The target is a DUF2922 domain-containing protein from Lactobacillales.

Target sequence: MKLTNNQIFAVNGVLSELVNEKLTGSFKFKLFKTKAELERAIEIVQKALEGVVDEEEVTEIAEQTQDLNIELLTEAELEPLPLSMAQLVLLQAIIKEGDK

Starting nanobody, numbered sequentially along the chain: QVQLVESGGGSVQAGGSLRLSCAASGNTDTLIAMGWFRQGPGKEREGVASIIPVNGLTYYTDSVKGRFTISQDNAKNTIYLQMNSLKPEDTAMYFCAGAWGIAPGPLRPEEVDYWGRGTQVTVSS

Backbone model:
């Protein structure tokens, strides 16, 4: 799947708030793998940002996309979590939609 | 989760200087941008300065350009605000802010994911 670098930052931020929650075994391992893939992608973005001093170029990099190998989250997995609406909107990019 | 703790506030005469510090702890790798905001008496909280830690790129609001300098010590997960040529209108509670993403220009309040408690700066004439 493709996410912008700002989406990657935001999804990683929300998931990092969840690591202290008590999670089911299978969902816990799914989140661990998802976090690992996001952290790999963030490392690439941070290396691309090193030495960049132009604000427009920083913005362009933040809007560029990367391919992520992640398993989408389900509504059932998210239902028991204490997510705000703002957090849910940020996670929406990696939530499984119906029959799509 | 991230905690932001400010220090270095105080009282100073106009024309003086202060240096604020903000130490970040917790999941600090999530912080893609950091900055300083302030809230003066009867005013809304406004952005003052921000920095992107990975490349050191900085932004300033116009009223502080040339007088204030944001800087960082990434080994300590700390940002600073050097405040020179202080004026009475700089009197405010100063807040450290952290954000998960990058936006054009100075951070806006709606882009901030973590706030510090604030440190008071008072500039007397």
């Amino acid at each position: 799947m493709k996410l912008t670098n700002n989406q990657i930052f935001a999804v990683n931020g929300v998931l990092s708030e969840l690591v202290n929650e008590k999670l089911t075994g299978s969902f816990k391992f799914k989140l661990f793998k998802t976090k690992a893939e996001l952290e790999r992608a963030i490392e690439i973005v941070q290396k691309a940002l090193e030495g960049v001093v132009d604000e427009e170029e920083v913005t362009e990099i933040a809007e560029q996309t990367q391919d992520l190998n992640i398993e989408l989250l389900t509504e059932a997995e998210l239902e028991p979590l204490p997510l705000s609406m703002a957090q849910l909107v940020l996670l929406q990019a990696i939530i499984k939609e119906g029959d799509k | 989760q991230v905690q932001l703790v400010e220090s270095g506030g105080g009282s100073v005469q106009a024309g003086g200087s202060l240096r604020l510090s903000c130490a970040a702890s917790g999941n600090t790798d999530t912080l893609i941008a950091m900055g300083w905001f302030r809230q003066g008496p009867g005013k809304e909280r406004e952005g003052v300065a921000s920095i992107i830690p990975v490349n050191g790129l900085t932004y300033y609001t116009d009223s502080v350009k040339g007088r204030f300098t944001i800087s960082q010590d990434n080994a300590k997960n700390t940002i600073y605000l050097q405040m020179n040529s202080l004026k009475p209108e700089d009197t405010a509670m100063y807040f450290c802010a952290g954000a998960w993403g990058i936006a054009p220009g100075p951070l806006r309040p709606e882009e901030v994911d973590y706030w510090g408690r604030g440190t008071q700066v008072t500039v007397s004439s």

All structures and changes in binding described here are computational predictions, not laboratory measurements.

The replacement L57W, in CDR2 of the starting nanobody, is expected to reduce affinity. The leucine rests against V53 and V58 of the target. Tryptophan keeps V53 but trades V58 for D54 and E55, so a large ring lies beside acidic residues where an aliphatic side chain met a nonpolar one, probably a poorer match. The starting design remains the template, the best design so far, on which each variant is built.

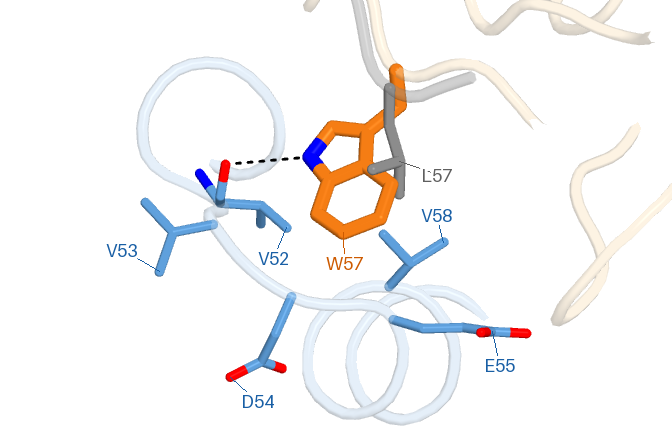
L57W beside target V53, D54, E55 and V58, with the old side chain in gray, the new one in orange and target residues in blue. These views use one predicted model apiece and draw its polar contacts as dashes; the text goes by what most predictions agree on, which may be fewer bonds.

N55L, also in CDR2, is expected to reduce affinity sharply. The asparagine forms hydrogen bonds to the backbone of target L49 and V52, where a helix gives way to a loop. Leucine is similar in size but cannot make these bonds, and it may offer too little in their place. The variant has no reliable modelled pose and is dropped.

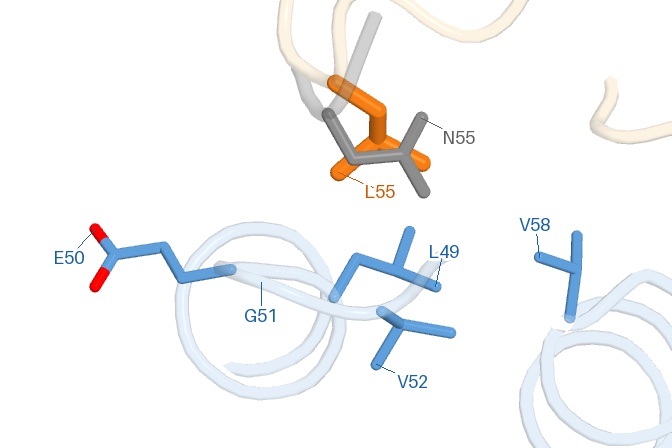
N55L with target L49, E50, G51, V52 and V58.

Lower affinity is expected when W100F, I102V, G105P and E110D are made together in CDR3. F100 loses target V14, while V102 retains the isoleucine's contacts and adds target A62. Proline, which has no amide hydrogen, touches target E55 without the backbone hydrogen bond that glycine makes there. Position 110 has no steady contact either way. No single replacement can be blamed, and none is carried forward.

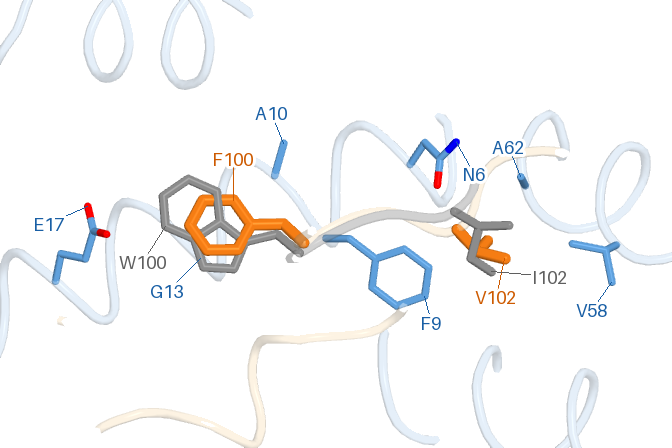
W100F and I102V with target N6, F9, A10, G13, V58 and A62.

The combination of L57K, W100F, G101L and I102V is expected to reduce affinity greatly. It places a charge at a position that meets target valines and reshapes three consecutive CDR3 residues. The variant cannot be placed on the target with confidence, so the cause is unresolved and the template stands.

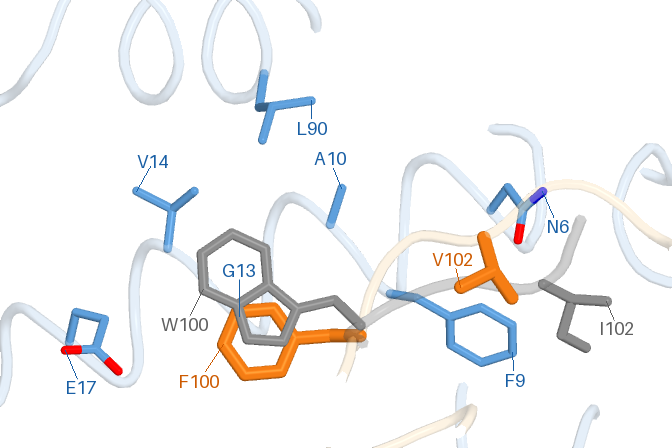
W100F and I102V, laid onto the template's pose, near target N6, F9, A10, G13, V14 and L90.

A variant carrying W100F, G101L, A103G and G105P is expected to reduce affinity. L101 lies against target N6 and A10, whereas glycine only grazes N6 and F9. However, F100 lacks the tryptophan's contacts with target A10 and V14, G103 merely brushes target V58, and P105 again forfeits the hydrogen bond to target E55. These losses may outweigh the added packing, and the set is discarded.

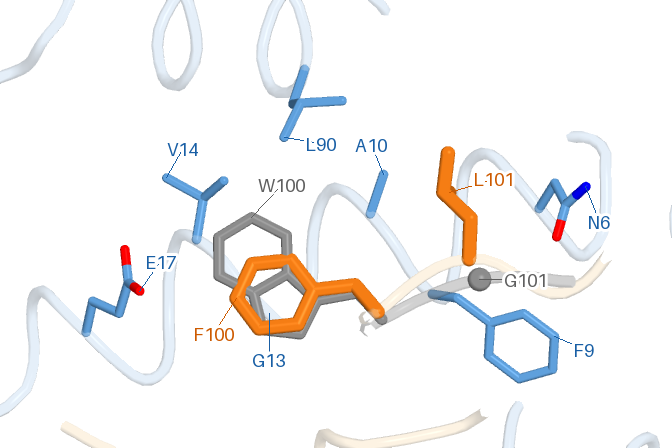
W100F and G101L with target N6, F9, A10, G13, V14 and L90.

Together, I32R in CDR1, L57K, W100F and G101L are expected to reduce affinity. R32 stays against target F9, F100 preserves the tryptophan's contacts, and L101 reaches target N6. K57 forms a hydrogen bond to the backbone of target V53, but both it and the binder's I102 lose target V58. Poorer coverage of that valine, or the cost of shielding new charges from water, could contribute. The template is unchanged.

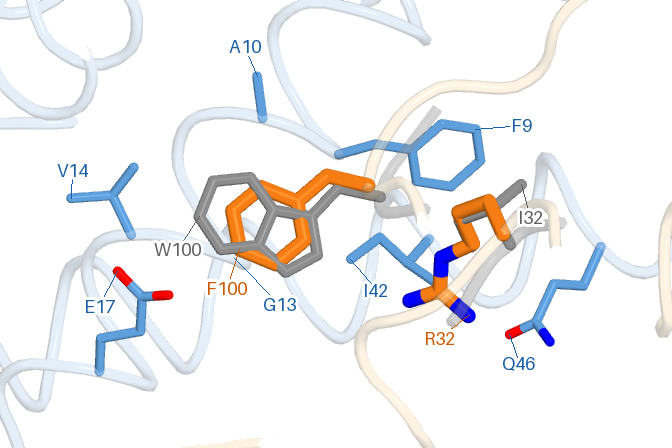
W100F and I32R with target F9, A10, G13, V14 and Q46.

On its own, W100F is expected to enhance affinity. The tryptophan covers target A10, G13, V14 and L90, where small helix residues leave room for a ring to lie close. Phenylalanine holds all but V14. Elsewhere, the binder's I102 exchanges target F9 for A62, and its L57 gains target E55. The smaller ring may let the loops settle differently, although the contacts do not clearly explain the gain. This variant becomes the template.

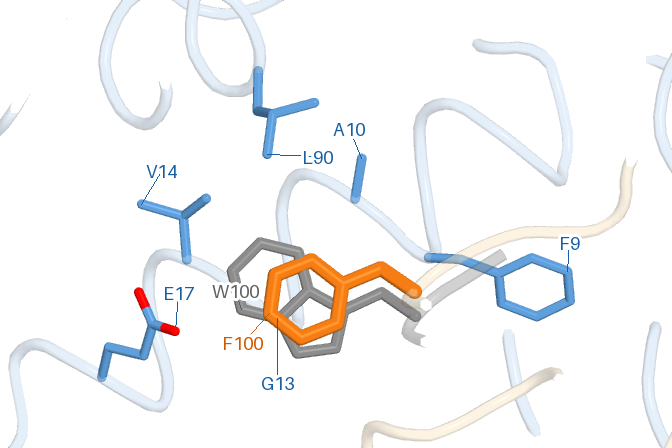
W100F with target A10, G13, V14 and L90.

A large reduction in affinity is expected from I32Q. The isoleucine presents a hydrophobic surface to the ring of target F9, and glutamine puts a polar amide in its place. That may be costly in this template, but without a dependable pose the new side chain's contacts are unknown. The template keeps I32.

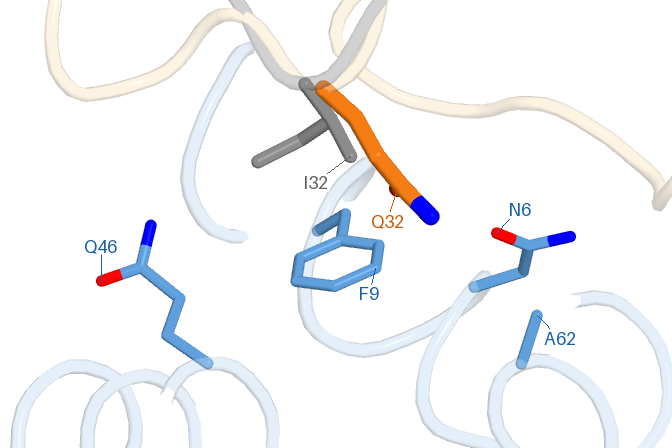
I32Q, laid onto the template's pose, near target F9 and Q46.

I102V is expected to reduce affinity. Both residues form a backbone hydrogen bond to target N6, but isoleucine reaches target L49, V58 and A62, whereas valine, one carbon shorter, keeps only V58. The binder's CDR2 also shifts, gaining target E50 while L57 loses target E55 and V58. In this setting valine seems to underfill the hydrophobic site, and it is not adopted.

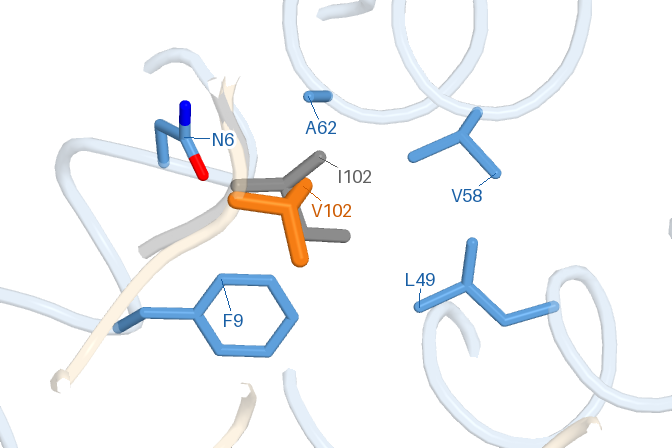
I102V with target N6, L49, V58 and A62.

Pairing I32Q with G101T is expected to enhance affinity. Q32 lies against target F9, as the isoleucine did, and adds a hydrogen bond to target Q46. T101 meets target N6 and A10, filling space that glycine leaves open. The binder's I102 also regains target F9, though its L57 loses target E55 and V58.

Since I32Q alone is strongly unfavorable in the predictions, the threonine evidently changes its context, perhaps by steadying CDR3 so that the glutamine can find its partner. G101T is not tested alone, so the glutamine's own contribution is uncertain. Both replacements enter the template.

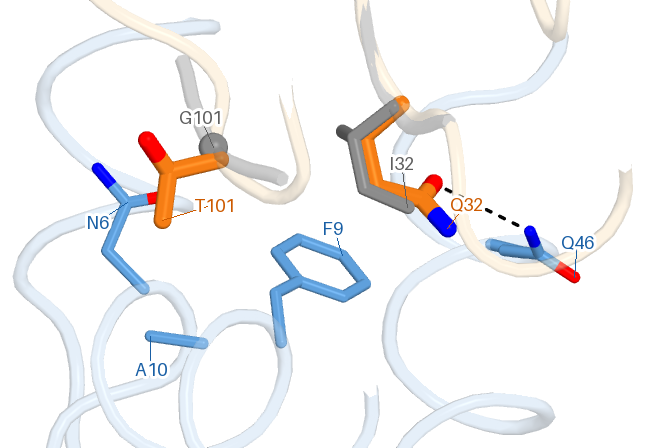
I32Q and G101T with target N6, F9, A10 and Q46.

T101I is expected to leave affinity essentially unchanged. Isoleucine shares threonine's branched shape and touches the same target residues, N6 and A10. The hydroxyl therefore appears dispensable, and the extra hydrophobic bulk brings no evident benefit. T101 stays.

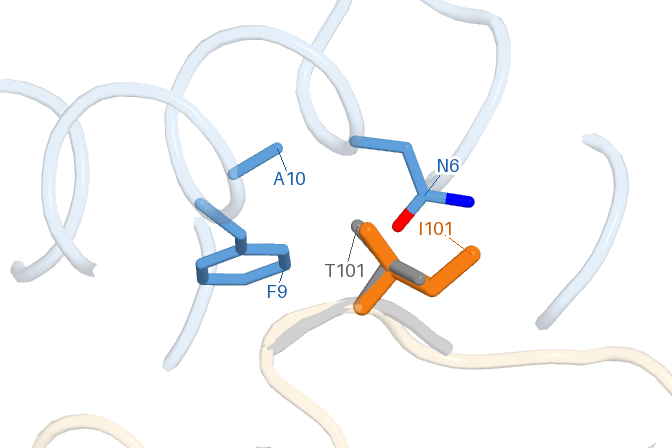
T101I with target N6, F9 and A10.

Little change in affinity is expected from F100W with G105S. In the current template F100 touches target G13, V14 and L90, and tryptophan adds A10. Serine gives up the glycine's backbone hydrogen bond to target E55, and the bond from the binder's Q32 to target Q46 also disappears. Gains and losses may cancel, or these bonds may individually matter little. Neither replacement is kept.

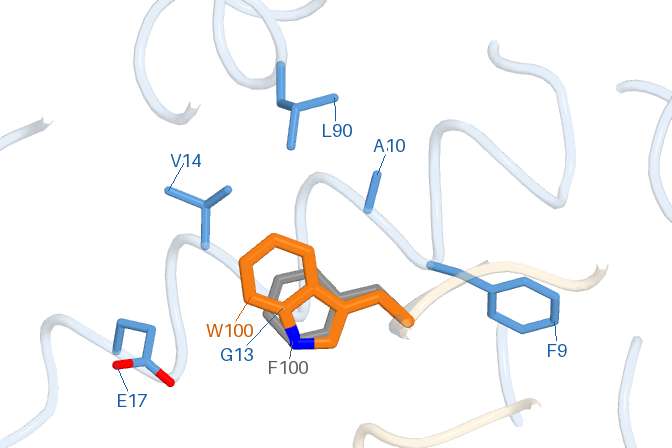
F100W with target A10, G13, V14 and L90.

F100W alone is expected to preserve affinity at about the same level. The larger ring retains target G13, V14 and L90 and extends to E17. The earlier advantage of phenylalanine thus seems to depend on its surroundings: with Q32 and T101 present, either ring serves. The template retains F100.

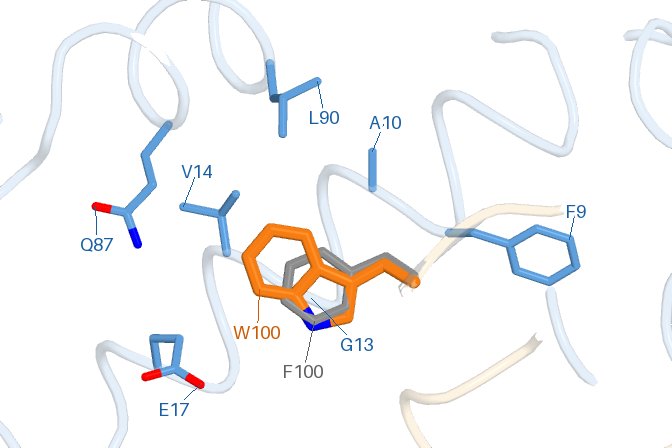
F100W with target G13, V14, E17 and L90.

The CDR2 pair V54G and Y59W is expected to reduce affinity. V54 sits against target Q46 and L49, and glycine, with no side chain, makes no steady contact. W59, though larger than the tyrosine, only skims target E55. Both positions lose packing, so the penalty cannot be assigned to either, and both revert.

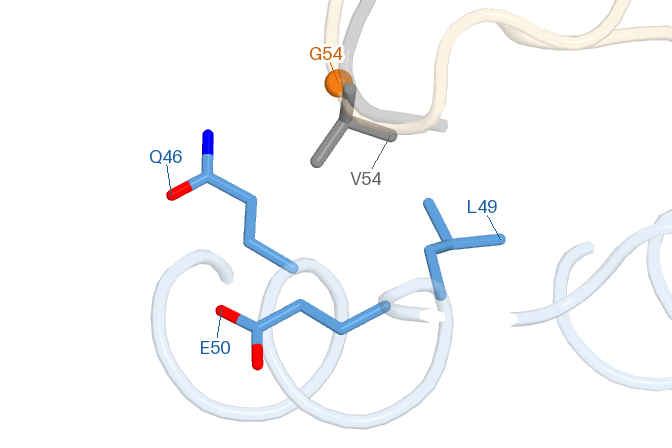
V54G with target Q46, L49 and E50.

With F100Y, affinity is expected to stay about the same. Tyrosine keeps target G13 and L90, exchanges V14 for A10, and forms a hydrogen bond to the backbone of G13. The binder's Q1 also gains a backbone hydrogen bond to target E17. A new bond need not be a net gain, since polar groups give up water to form it. F100 remains.

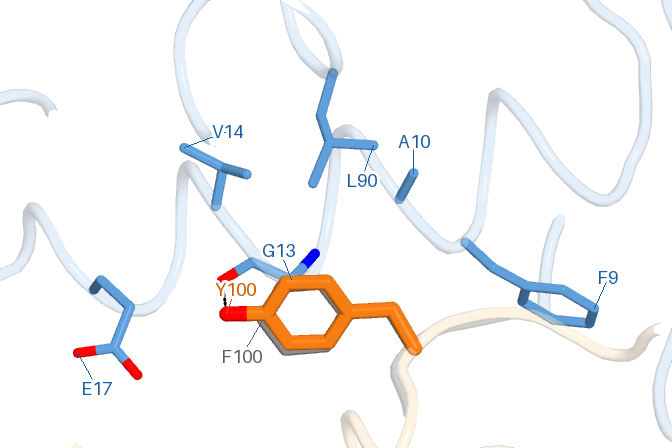
F100Y with target A10, G13, V14 and L90.

T101N is expected to reduce affinity substantially. The nanobody adopts a different pose, in which the asparagine leaves target N6 and A10, touches G13 and forms a hydrogen bond to E17. Because isoleucine is tolerated here, a plausible reading is that the original site suits a side chain with nonpolar surface better than a small amide. The template is retained.

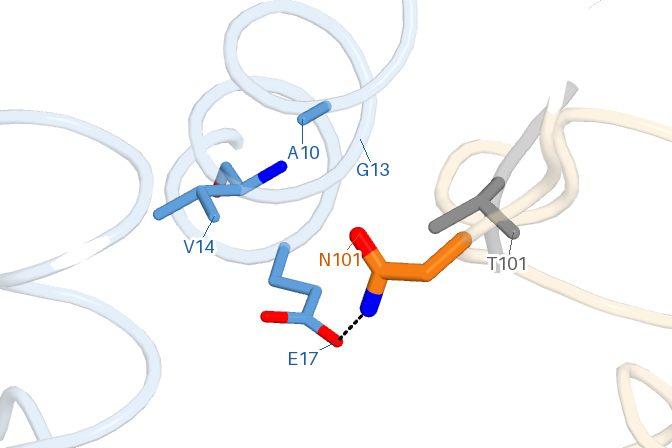
T101N with target A10, G13, V14 and E17, with the old binder laid onto the new pose.

No appreciable change in affinity is expected from N55F. The asparagine's hydrogen bonds to the backbone of target L49 and V52 are lost, but the ring nestles against target L49, V53 and I61. The neighboring binder residue V54 loses target L49 and gains a backbone-to-backbone hydrogen bond with target G51. Phenylalanine apparently compensates for the missing bonds in a way that leucine does not. N55 stays in the template.

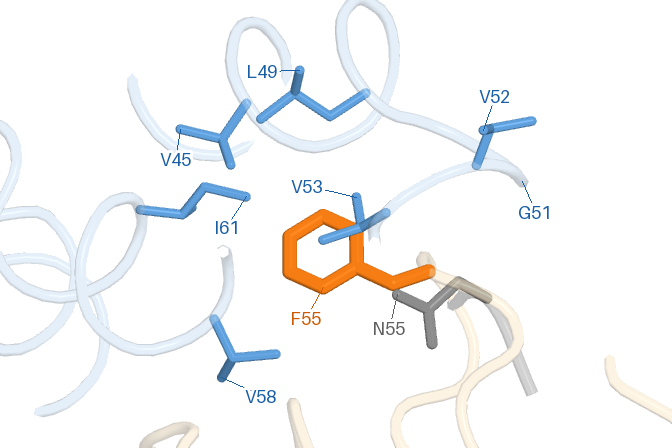
N55F with target L49, G51, V52, V53 and I61.

A variant combining T28V in CDR1 with T101M, I102V and A103V is expected to enhance affinity. M101 takes over the threonine's contacts with target N6 and A10. V102 loses target L49 but holds F9, V58, A62 and the backbone hydrogen bond to N6. Positions 28 and 103 make no steady contact before or after. The binder's P104 gains target E55 and V58, and its L57 regains E55, while its I52 and Y59 lose contact with V58 and E55, respectively.

I102V is unfavorable alone in an earlier template, so its new neighbors may reshape the loop to accommodate it. The improvement belongs to the set as a whole, which becomes the template.

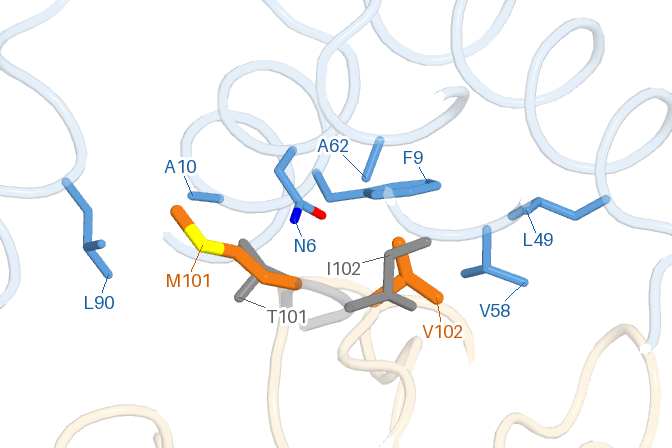
I102V and T101M with target N6, F9, A10, L49, V58 and A62.

T30N, T58S, F100L and M101W together are expected to reduce affinity severely. In CDR1, N30 keeps target G13 and adds hydrogen bonds to N12 and S16, while in CDR2, S58 loses a marginal contact with target E55. Where F100 spans target A10, G13, V14 and L90, leucine retains only G13, and W101 keeps target N6 but not A10. The binder's N27 also loses its bond to the backbone of target S16, and its V102 loses target V58. Eroded CDR3 packing is a likely cause, though no replacement is isolated. The set is not adopted.

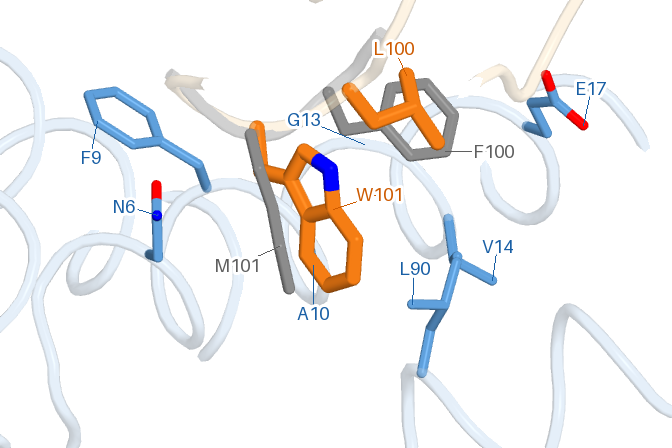
F100L and M101W with target N6, A10, G13, V14 and L90.

The best design carries T28V, I32Q, W100F, G101M, I102V and A103V relative to the start. Its interface is modelled with confidence, and its affinity is expected to be much enhanced.

Final sequence: QVQLVESGGGSVQAGGSLRLSCAASGNVDTLQAMGWFRQGPGKEREGVASIIPVNGLTYYTDSVKGRFTISQDNAKNTIYLQMNSLKPEDTAMYFCAGAFMVVPGPLRPEEVDYWGRGTQVTVSS

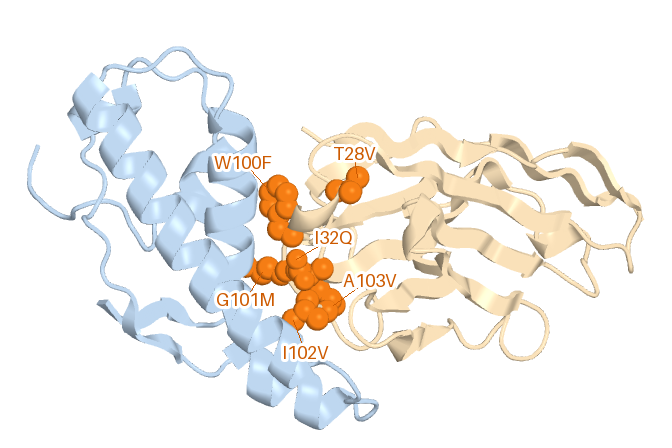
The final complex, with the target in pale blue, the binder in pale orange and side chains that differ from the start as orange spheres.

The predictions favor a binder whose CDR3 packs closely along the target helix running from N6 to E17. Binder position 100 suits an aromatic ring over target A10, G13, V14 and L90, with phenylalanine, tryptophan and tyrosine comparable once Q32 and T101 are present. Position 101 suits a moderate side chain with nonpolar surface against target N6 and A10, such as threonine, isoleucine or methionine. Position 102 bonds to target N6 through its backbone and presents a branched aliphatic group to F9, V58 and A62, with the choice of isoleucine or valine apparently depending on its neighbors.

Around this core, the favored design has Q32 against target F9 and Q46, V54 against Q46 and L49, L57 against V53, and P104 against E55, V58 and T59. Position 55 accepts either an asparagine that bonds to the target backbone or a phenylalanine that packs nearby. Hydrogen bonds from N27 to the backbone of target S16 and from Y114 to target E17 complete the interface.

The predictions disfavor leucine at 55, tryptophan at 57, asparagine at 101, and glutamine at 32 while 101 is still glycine. Glycine at 54, lysine at 57, leucine at 100 and proline at 105 also warrant caution, though they appear only in combinations. Throughout, the modelled interface favors well-fitted packing, and an added hydrogen bond is no assurance of higher predicted affinity.